# Mutating a minibinder against L-2,4-diaminobutyric acid acetyltransferase

The target is L-2,4-diaminobutyric acid acetyltransferase from Oceanospirillum, an enzyme of ectoine biosynthesis.

Target sequence: MTSFEKKFIFKQPTPEDGLLVQDLIQQCPPLDLNSSYCYMLCCTLWARTSICVWQKNGESSKAQLVGFISAFIRPDQERSLFVWQVAVAESARGNGLARQMLNALLQRPACAQVEEVQTTISPDNKASWRTFNALAAQLDCPSRTENFLDKELHFNGLHESELLFIIGPFLNPPPAA

The starting design, a 70-residue minibinder: PVYVNEEGDDTFSDQELDNMAREIVASLRSPEVSDLTYENIELIFDAANDETLARLLPRIDVAMAEAEAQ

Backbone model:
Amino acid sequence: MTSFEKKFIFKQPTPEDGLLVQDLIQQCPPLDLNSSYCYMLCCTLWARTSICVWQKNGESSKAQLVGFISAFIRPDQERSLFVWQVAVAESARGNGLARQMLNALLQRPACAQVEEVQTTISPDNKASWRTFNALAAQLDCPSRTENFLDKELHFNGLHESELLFIIGPFLNPPPAA
Amino acid sequence: PVYVNEEGDDTFSDQELDNMAREIVASLRSPEVSDLTYENIELIFDAANDETLARLLPRIDVAMAEAEAQ
């Protein structure tokens, strides 16, 4: 049957968003919680390649931050967008927001030269694998996985391995959805 | 690390599954096929839910047959 539509507003972060972003990440275990300063950098130096999603709930005029991606153009691979953290508030899950944020990022002027999306995913993170495989399928391009950060060699057993997942090359701008 | 918890949002379109199946077959038939190629495909299958696999596997069969016919 019909569901009530919620308004989701996709926006570039501003410095004023940094602490709200940190609060969102804290509510999304098992994401690593970084310092407030880290999120301030995401919302300033990397703001043009990062994105926030705000939700209005009913008649209340106050929007809540319900989604965030931090990403940056790799300085050593200027056609590759590296996606660092993807977070969606539990209350907003099931709305396809992660893929919508990724699509919105690829349309940004700062991403005009991007032909590749890269991210790190632990092997056990099935939801992330599904999201990024769906993005690759949507873009109709190759994808591959490479060893990147090893649990024992790099993390000394303190963190699961992170595999590098590489989507591309694809045509940019991608076809409109 | 990236983490996305999108419960209930696992739907792939028919076109996306066709694209995915063709890319899987293309990677398996590449002269550069390696153990890492097979490991990547295993990760795809491990991450897919049962409904997605039921829709994907027949498409892989079709894509394989189409690749062999060429």

The site includes target strands carrying V86, T120 and T145, helices carrying R99 and K126 to Q138, and loops around L31, G96 and D140. All structures and effects on binding here are a model's predictions, presumably reasonable but not measured.

Each round mutates the reference, the best binder so far, and mutations carry forward only when they improve on it.

## Round 1: Y3F

Q: Y3, in the binder's N-terminal loop, rests against target P29, P30, L31 and N125. What does removing its hydroxyl do?

A: Predicted binding is about the same. F3 moves to target V86, S128 and T131, apparently trading one set of contacts for a comparable one.

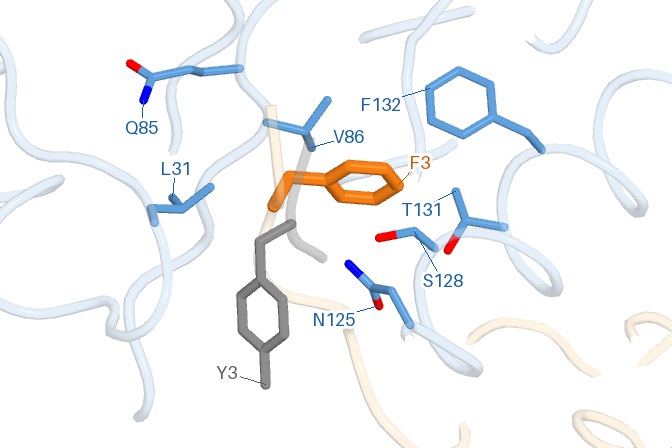
Y3F near target L31, V86 and S128, with the old side chain gray, the new one orange and target residues blue. Throughout, dashed lines are the polar contacts of just the one model drawn; the discussion ignores those that don't recur across predictions.

## Round 2: V2T

Q: Binder V2 sits against target V86, T119 and F132, and its backbone pairs with T120. How does the similarly shaped but polar threonine fare?

A: Little change is expected. T2 only grazes target L31, V86 and N125, so valine's snug fit seems dispensable.

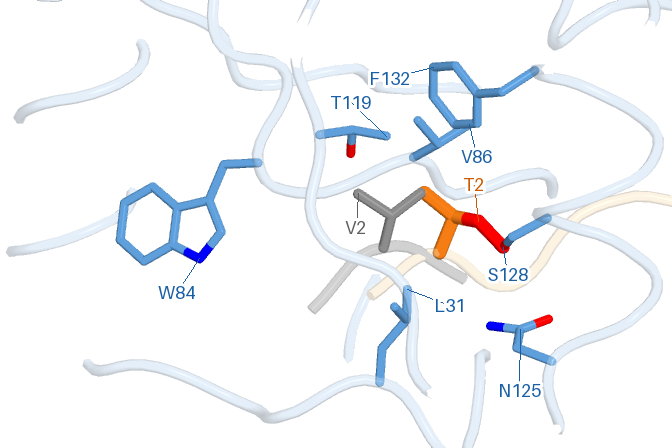
V2T beside target V86, T119 and F132.

## Round 3: P1Y+E6I+D9S

Q: In the same loop, P1 touches target D32 and E162, E6 hydrogen-bonds to the target backbone from G96 to A98, and D9 to that of G96. What if all three change?

A: Binding is predicted to weaken greatly, and the binder has no reliable placement. Losing two carboxylates that bond to the target backbone may matter, but no mutation can be blamed individually.

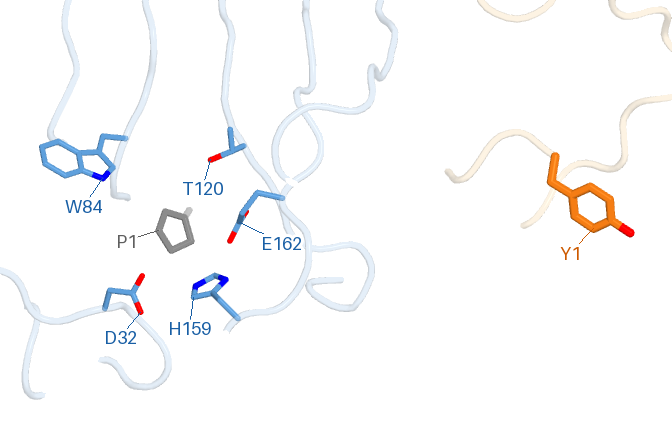
P1Y, laid onto the reference's pose, near target D32, W84 and E162.

## Round 4: E23H

Q: E23, on binder helix 1, touches target C141 and lies close to D140, another acid. What happens with histidine?

A: It is expected to help greatly, and E23H enters the reference. H23 lies against target D140, C141 and P142, hydrogen-bonding to the D140 side chain and the backbones of D140 and C141. The likely benefit is twofold: charge repulsion disappears, and a ring able to donate hydrogen bonds fits against the loop.

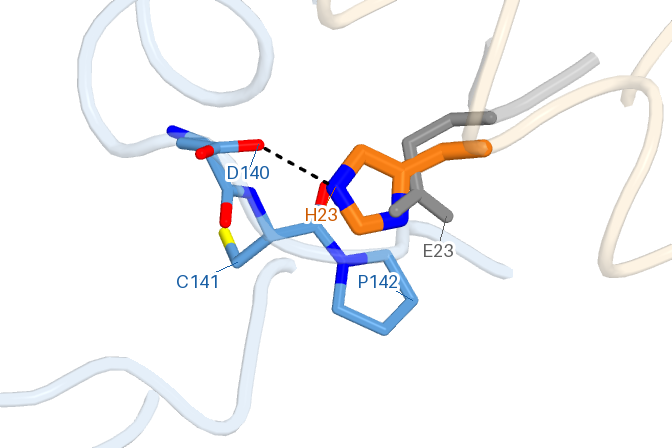
E23H beside target D140, C141 and P142.

## Round 5: A47G

Q: On binder helix 2, A47 contacts target K126 and W129, and its backbone bonds to R130. Does its methyl group matter?

A: Removing it is predicted to weaken binding, so alanine stays. G47 keeps the backbone bond but loses the packing, and glycine's flexibility may also loosen the helix.

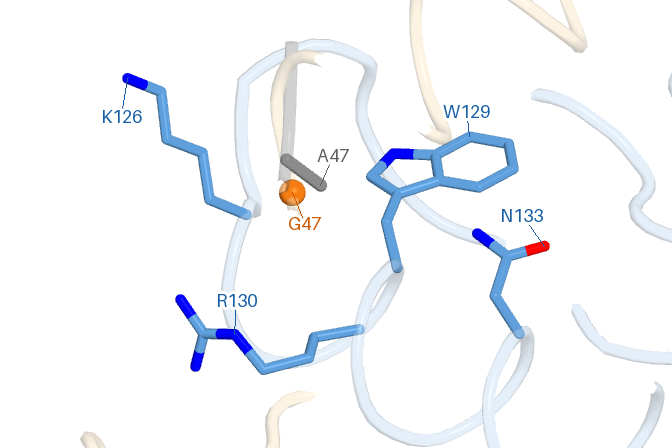
A47G near target K126, W129 and R130.

## Round 6: V4T

Q: In the reference, binder loop residue V4 only brushes target A127 and S128. What does threonine change?

A: Essentially nothing in predicted binding. T4 reaches target V86 and its neighbors add contacts, but these bring no clear advantage.

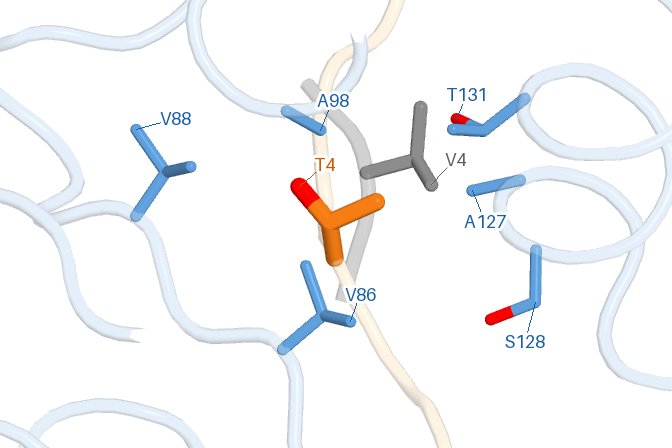
V4T among target V86, A127 and S128.

## Round 7: Y3N+E16L+N40L

Q: Binder Y3 now skims the target around L31 and V86. E16, on helix 1, forms a salt bridge with target R99, and N40, on helix 2, hydrogen-bonds to target T145. How do these replacements fare together?

A: They are expected to hurt badly, leaving the binding pose uncertain. Leucine at 16 cannot keep the salt bridge, a plausible cause that this combination does not isolate.

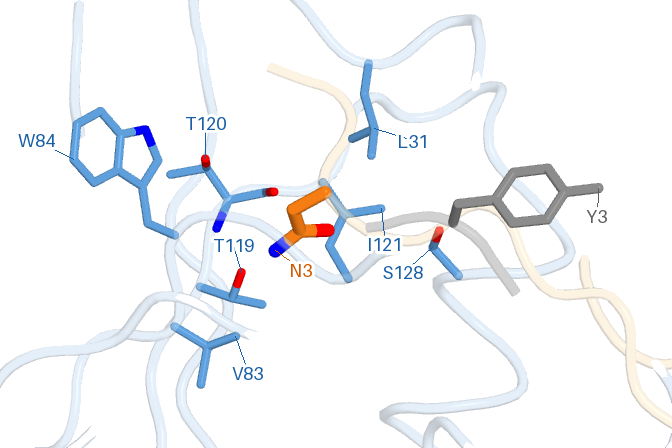
Y3N, overlaid on the reference's pose, near target L31, W84 and T120.

## Round 8: E6D+N40L+N49D

Q: Binder loop residues E6 and N49 have no consistent target contact in the reference, while N40 meets target R144 and T145. What comes of changing these three?

A: The set is predicted to strengthen binding, and all three carry forward. L40 gives up a hydrogen bond but adds target W129 and F165, aromatic partners that suit leucine. D6 touches target R93 and bonds to the G94 backbone, while D49 finds no lasting partner. Hydrophobic packing may explain the gain, though the credit cannot be divided.

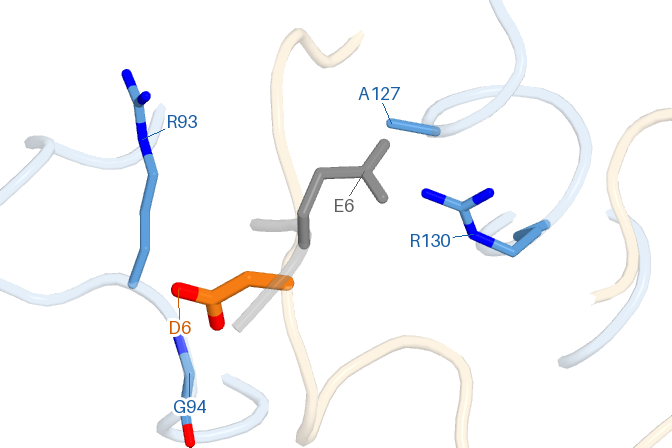
E6D near target R93 and G94.

## Round 9: D9L

Q: Binder D9 lies against target G96 and hydrogen-bonds to its backbone. What if leucine takes its place?

A: Predicted binding holds steady. L9 hardly reaches target G96, suggesting that the hydrogen bond contributes little.

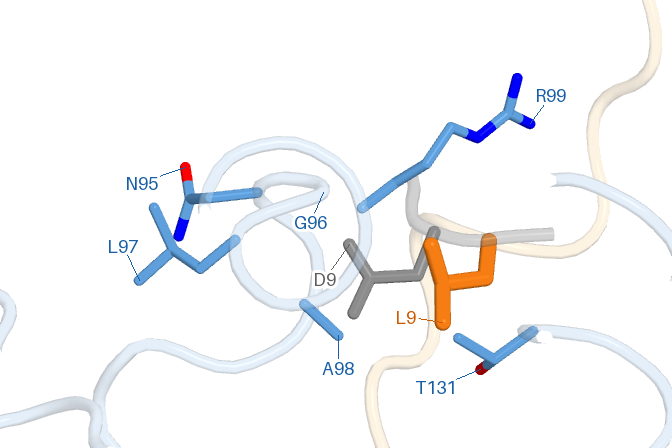
D9L beside target N95, G96 and R99.

## Round 10: T11R

Q: Binder loop residue T11 bonds through its backbone to target R99. How does arginine do here?

A: A large loss of binding is predicted, with no dependable pose. A positive charge near target R99 might be repelled, or the loop might need threonine for its shape; no contacts are available to settle it.

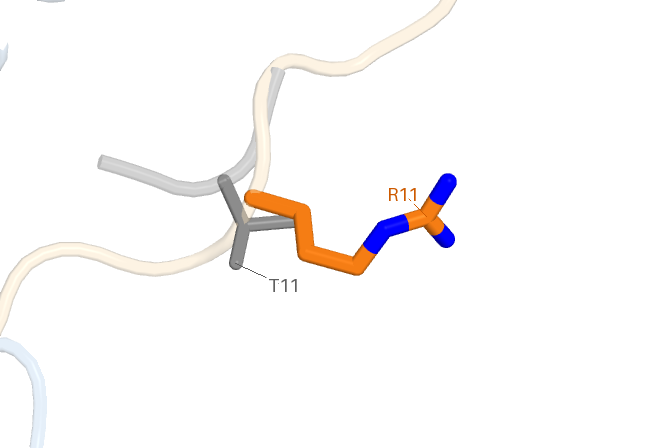
T11R, laid onto the reference's pose, with no target residue close enough to draw.

## Round 11: N5I+D9Y+A47E

Q: Binder N5 grazes target A127 and T131, D9 bonds to target G96, and A47 meets target K126 and R130. What follows from replacing them together?

A: This is expected to hurt severely, and the binder cannot be placed with confidence. Glutamate may be too large for position 47, but either loop mutation could also be responsible.

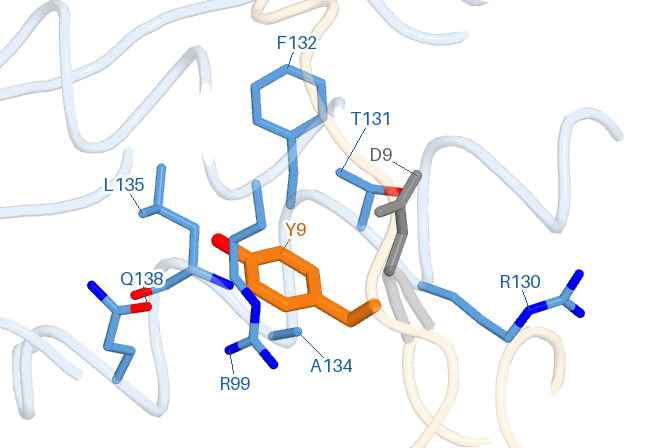
D9Y, overlaid on the reference's pose, near target R99, T131 and A134.

## Round 12: V2P+L36K+A47Q

Q: Binder V2 makes a backbone bond to target N125. On helix 2, L36 lightly touches target T145 to N147, and A47 rests on target K126. What does this trio of mutations do?

A: It is predicted to weaken binding sharply, and no trustworthy pose emerges. Proline removes a backbone hydrogen-bond donor and glutamine adds bulk at 47, but their effects cannot be separated from that of L36K.

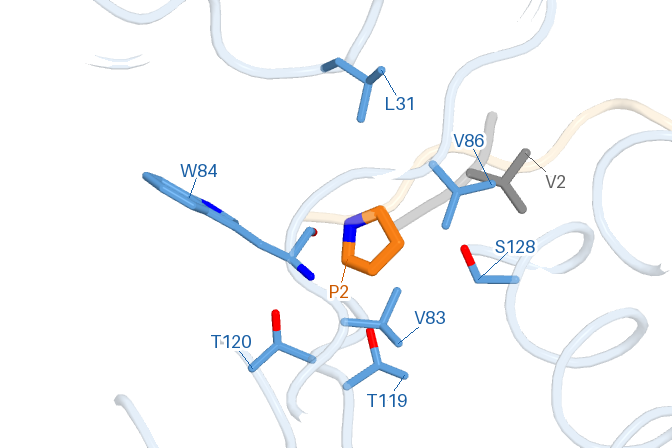
V2P near target V86, T119 and T120.

## Round 13: D9G

Q: Binder D9 still bonds to the backbone of target G96. What if its side chain goes altogether?

A: The expected effect is neutral. G9 makes only glancing contact, while binder D6 gains bonds to the target backbone at N95 and G96, perhaps compensating. As with leucine, aspartate at 9 appears optional.

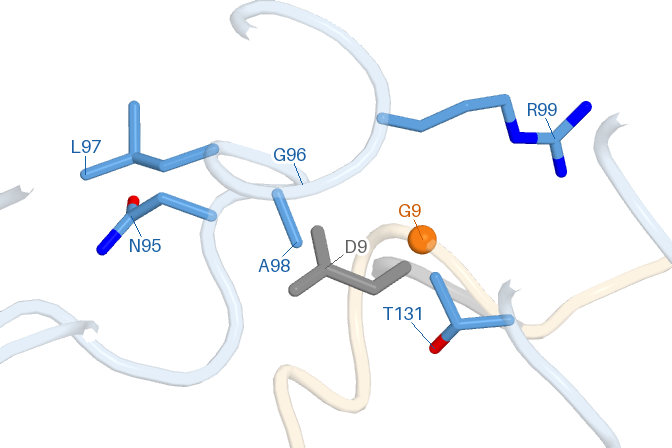
D9G beside target N95, G96 and R99.

## Round 14: D6Q+E16T+H23L

Q: Binder D6 bonds to target G94, E16 pairs with target R99, and H23 bonds to target D140 and C141. How does the design respond to changing all three?

A: Predicted binding is far weaker, and the pose is unresolved. Threonine cannot form the salt bridge, nor leucine the histidine's hydrogen bonds, so several polar contacts probably vanish at once.

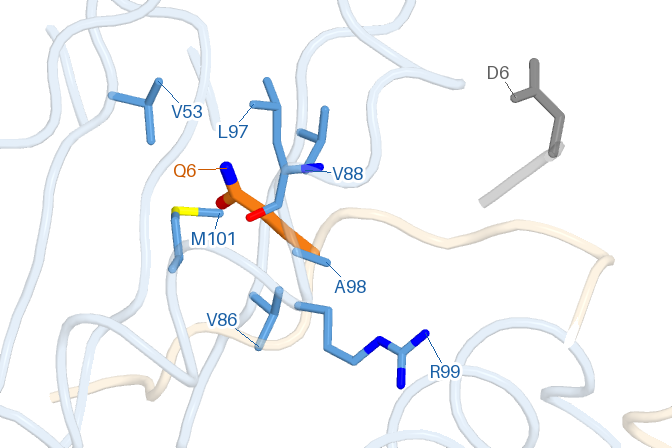
D6Q, laid onto the reference's pose, near target V88, L97 and A98.

## Round 15: P1R

Q: At the binder's tip, P1 sits loosely by target L31, W84, Q85 and T120. Does arginine make a difference?

A: No appreciable one is predicted. R1 forms a salt bridge with target E162 and a backbone bond with W84, but binder M20 and I44 lose packing elsewhere, possibly cancelling the gain.

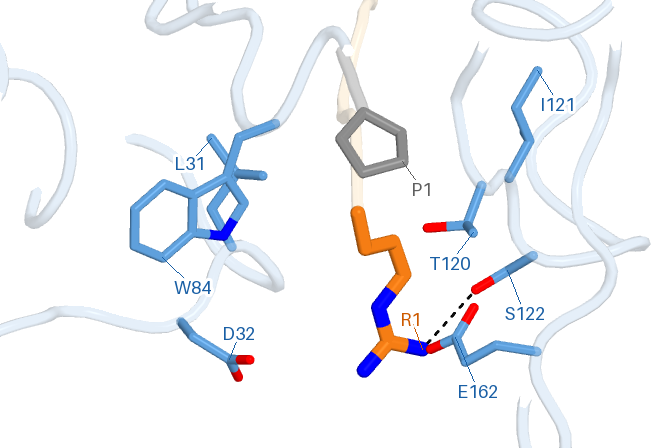
P1R near target D32, W84 and E162.

## Round 16: A47Y

Q: Binder A47 lies against target K126, with its backbone bonded to R130. What does an aromatic ring do here?

A: Tyrosine is expected to hurt greatly. Y47 contacts target K126 and W129 and bonds to the P123 backbone, but the R130 bond disappears and binder L43 loses its contact with target P123. Taken with the glycine result, this suggests a spot that suits a methyl group and has little room for more.

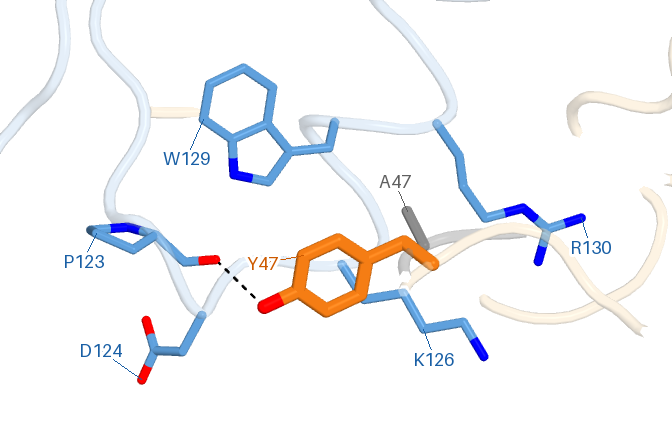
A47Y among target P123, K126, W129 and R130.

## Round 17: A48L

Q: Binder A48, in the loop just after helix 2, has no regular target partner. What happens with leucine?

A: The mutation is predicted to strengthen binding and joins the reference. L48 itself only brushes target R130, but binder F12 now packs against R130, and binder A47 against target W129. The benefit may be indirect, through better seating of these residues.

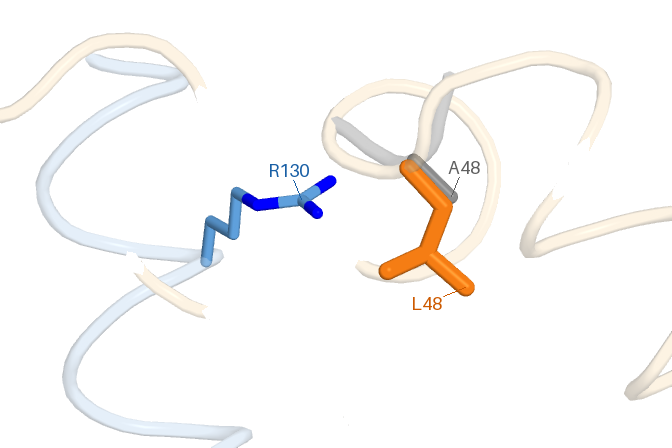
A48L beside target R130.

## Round 18: V33A

Q: V33, in the binder loop between helices 1 and 2, makes no sustained target contact. Does trimming it matter?

A: Binding is expected to stay much the same, so valine remains. A33 likewise has no steady partner, which probably explains the indifference.

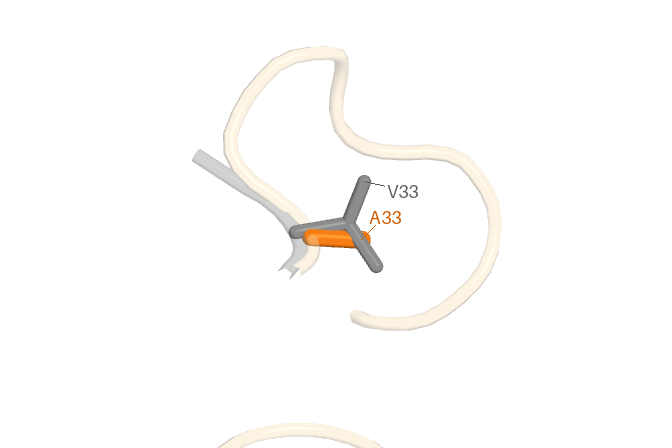
V33A, with no target residue near enough to show.

## What this target wants from a binder

The best design carries E6D+E23H+N40L+A48L+N49D. It is predicted to bind far better than the start, with a confidently modelled interface.

Final sequence: PVYVNDEGDDTFSDQELDNMARHIVASLRSPEVSDLTYELIELIFDALDDETLARLLPRIDVAMAEAEAQ

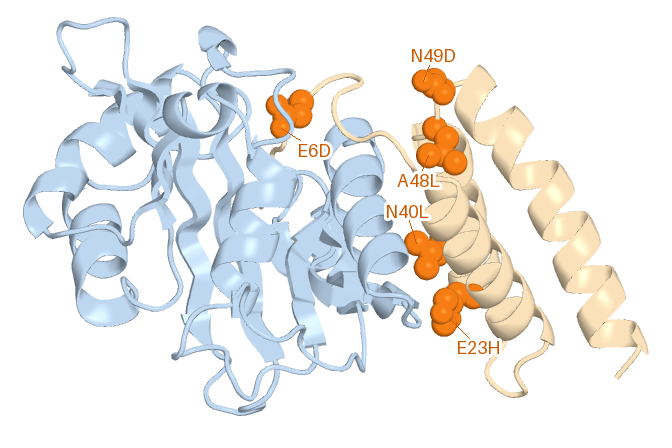
The final complex, with the target pale blue, the binder pale orange and side chains that differ from the start as orange spheres.

On binder helix 1, the predictions favor histidine over an acid at 23, facing target D140, the clearest gain from one mutation. N19 and M20 cover target A137, and R22 pairs with target D140. E16 seems worth keeping for its salt bridge to target R99, although it changes only in combinations.

On helix 2, the favored face is hydrophobic: L40 against target W129 and F165, L43 against target P123 and W129, and I44 against target N133. Leucine at 40 is supported only as part of a set. Position 47 does best as alanine, with leucine following at 48.

In the N-terminal loop, D10, T11 and F12 engage the target around R99, R130 and A134, while positions 1 to 4 and 9 tolerate the single mutations tried without predicted gain. The predictions argue against arginine at 11, glycine or a bulky ring at 47, and stripping several polar contacts at once.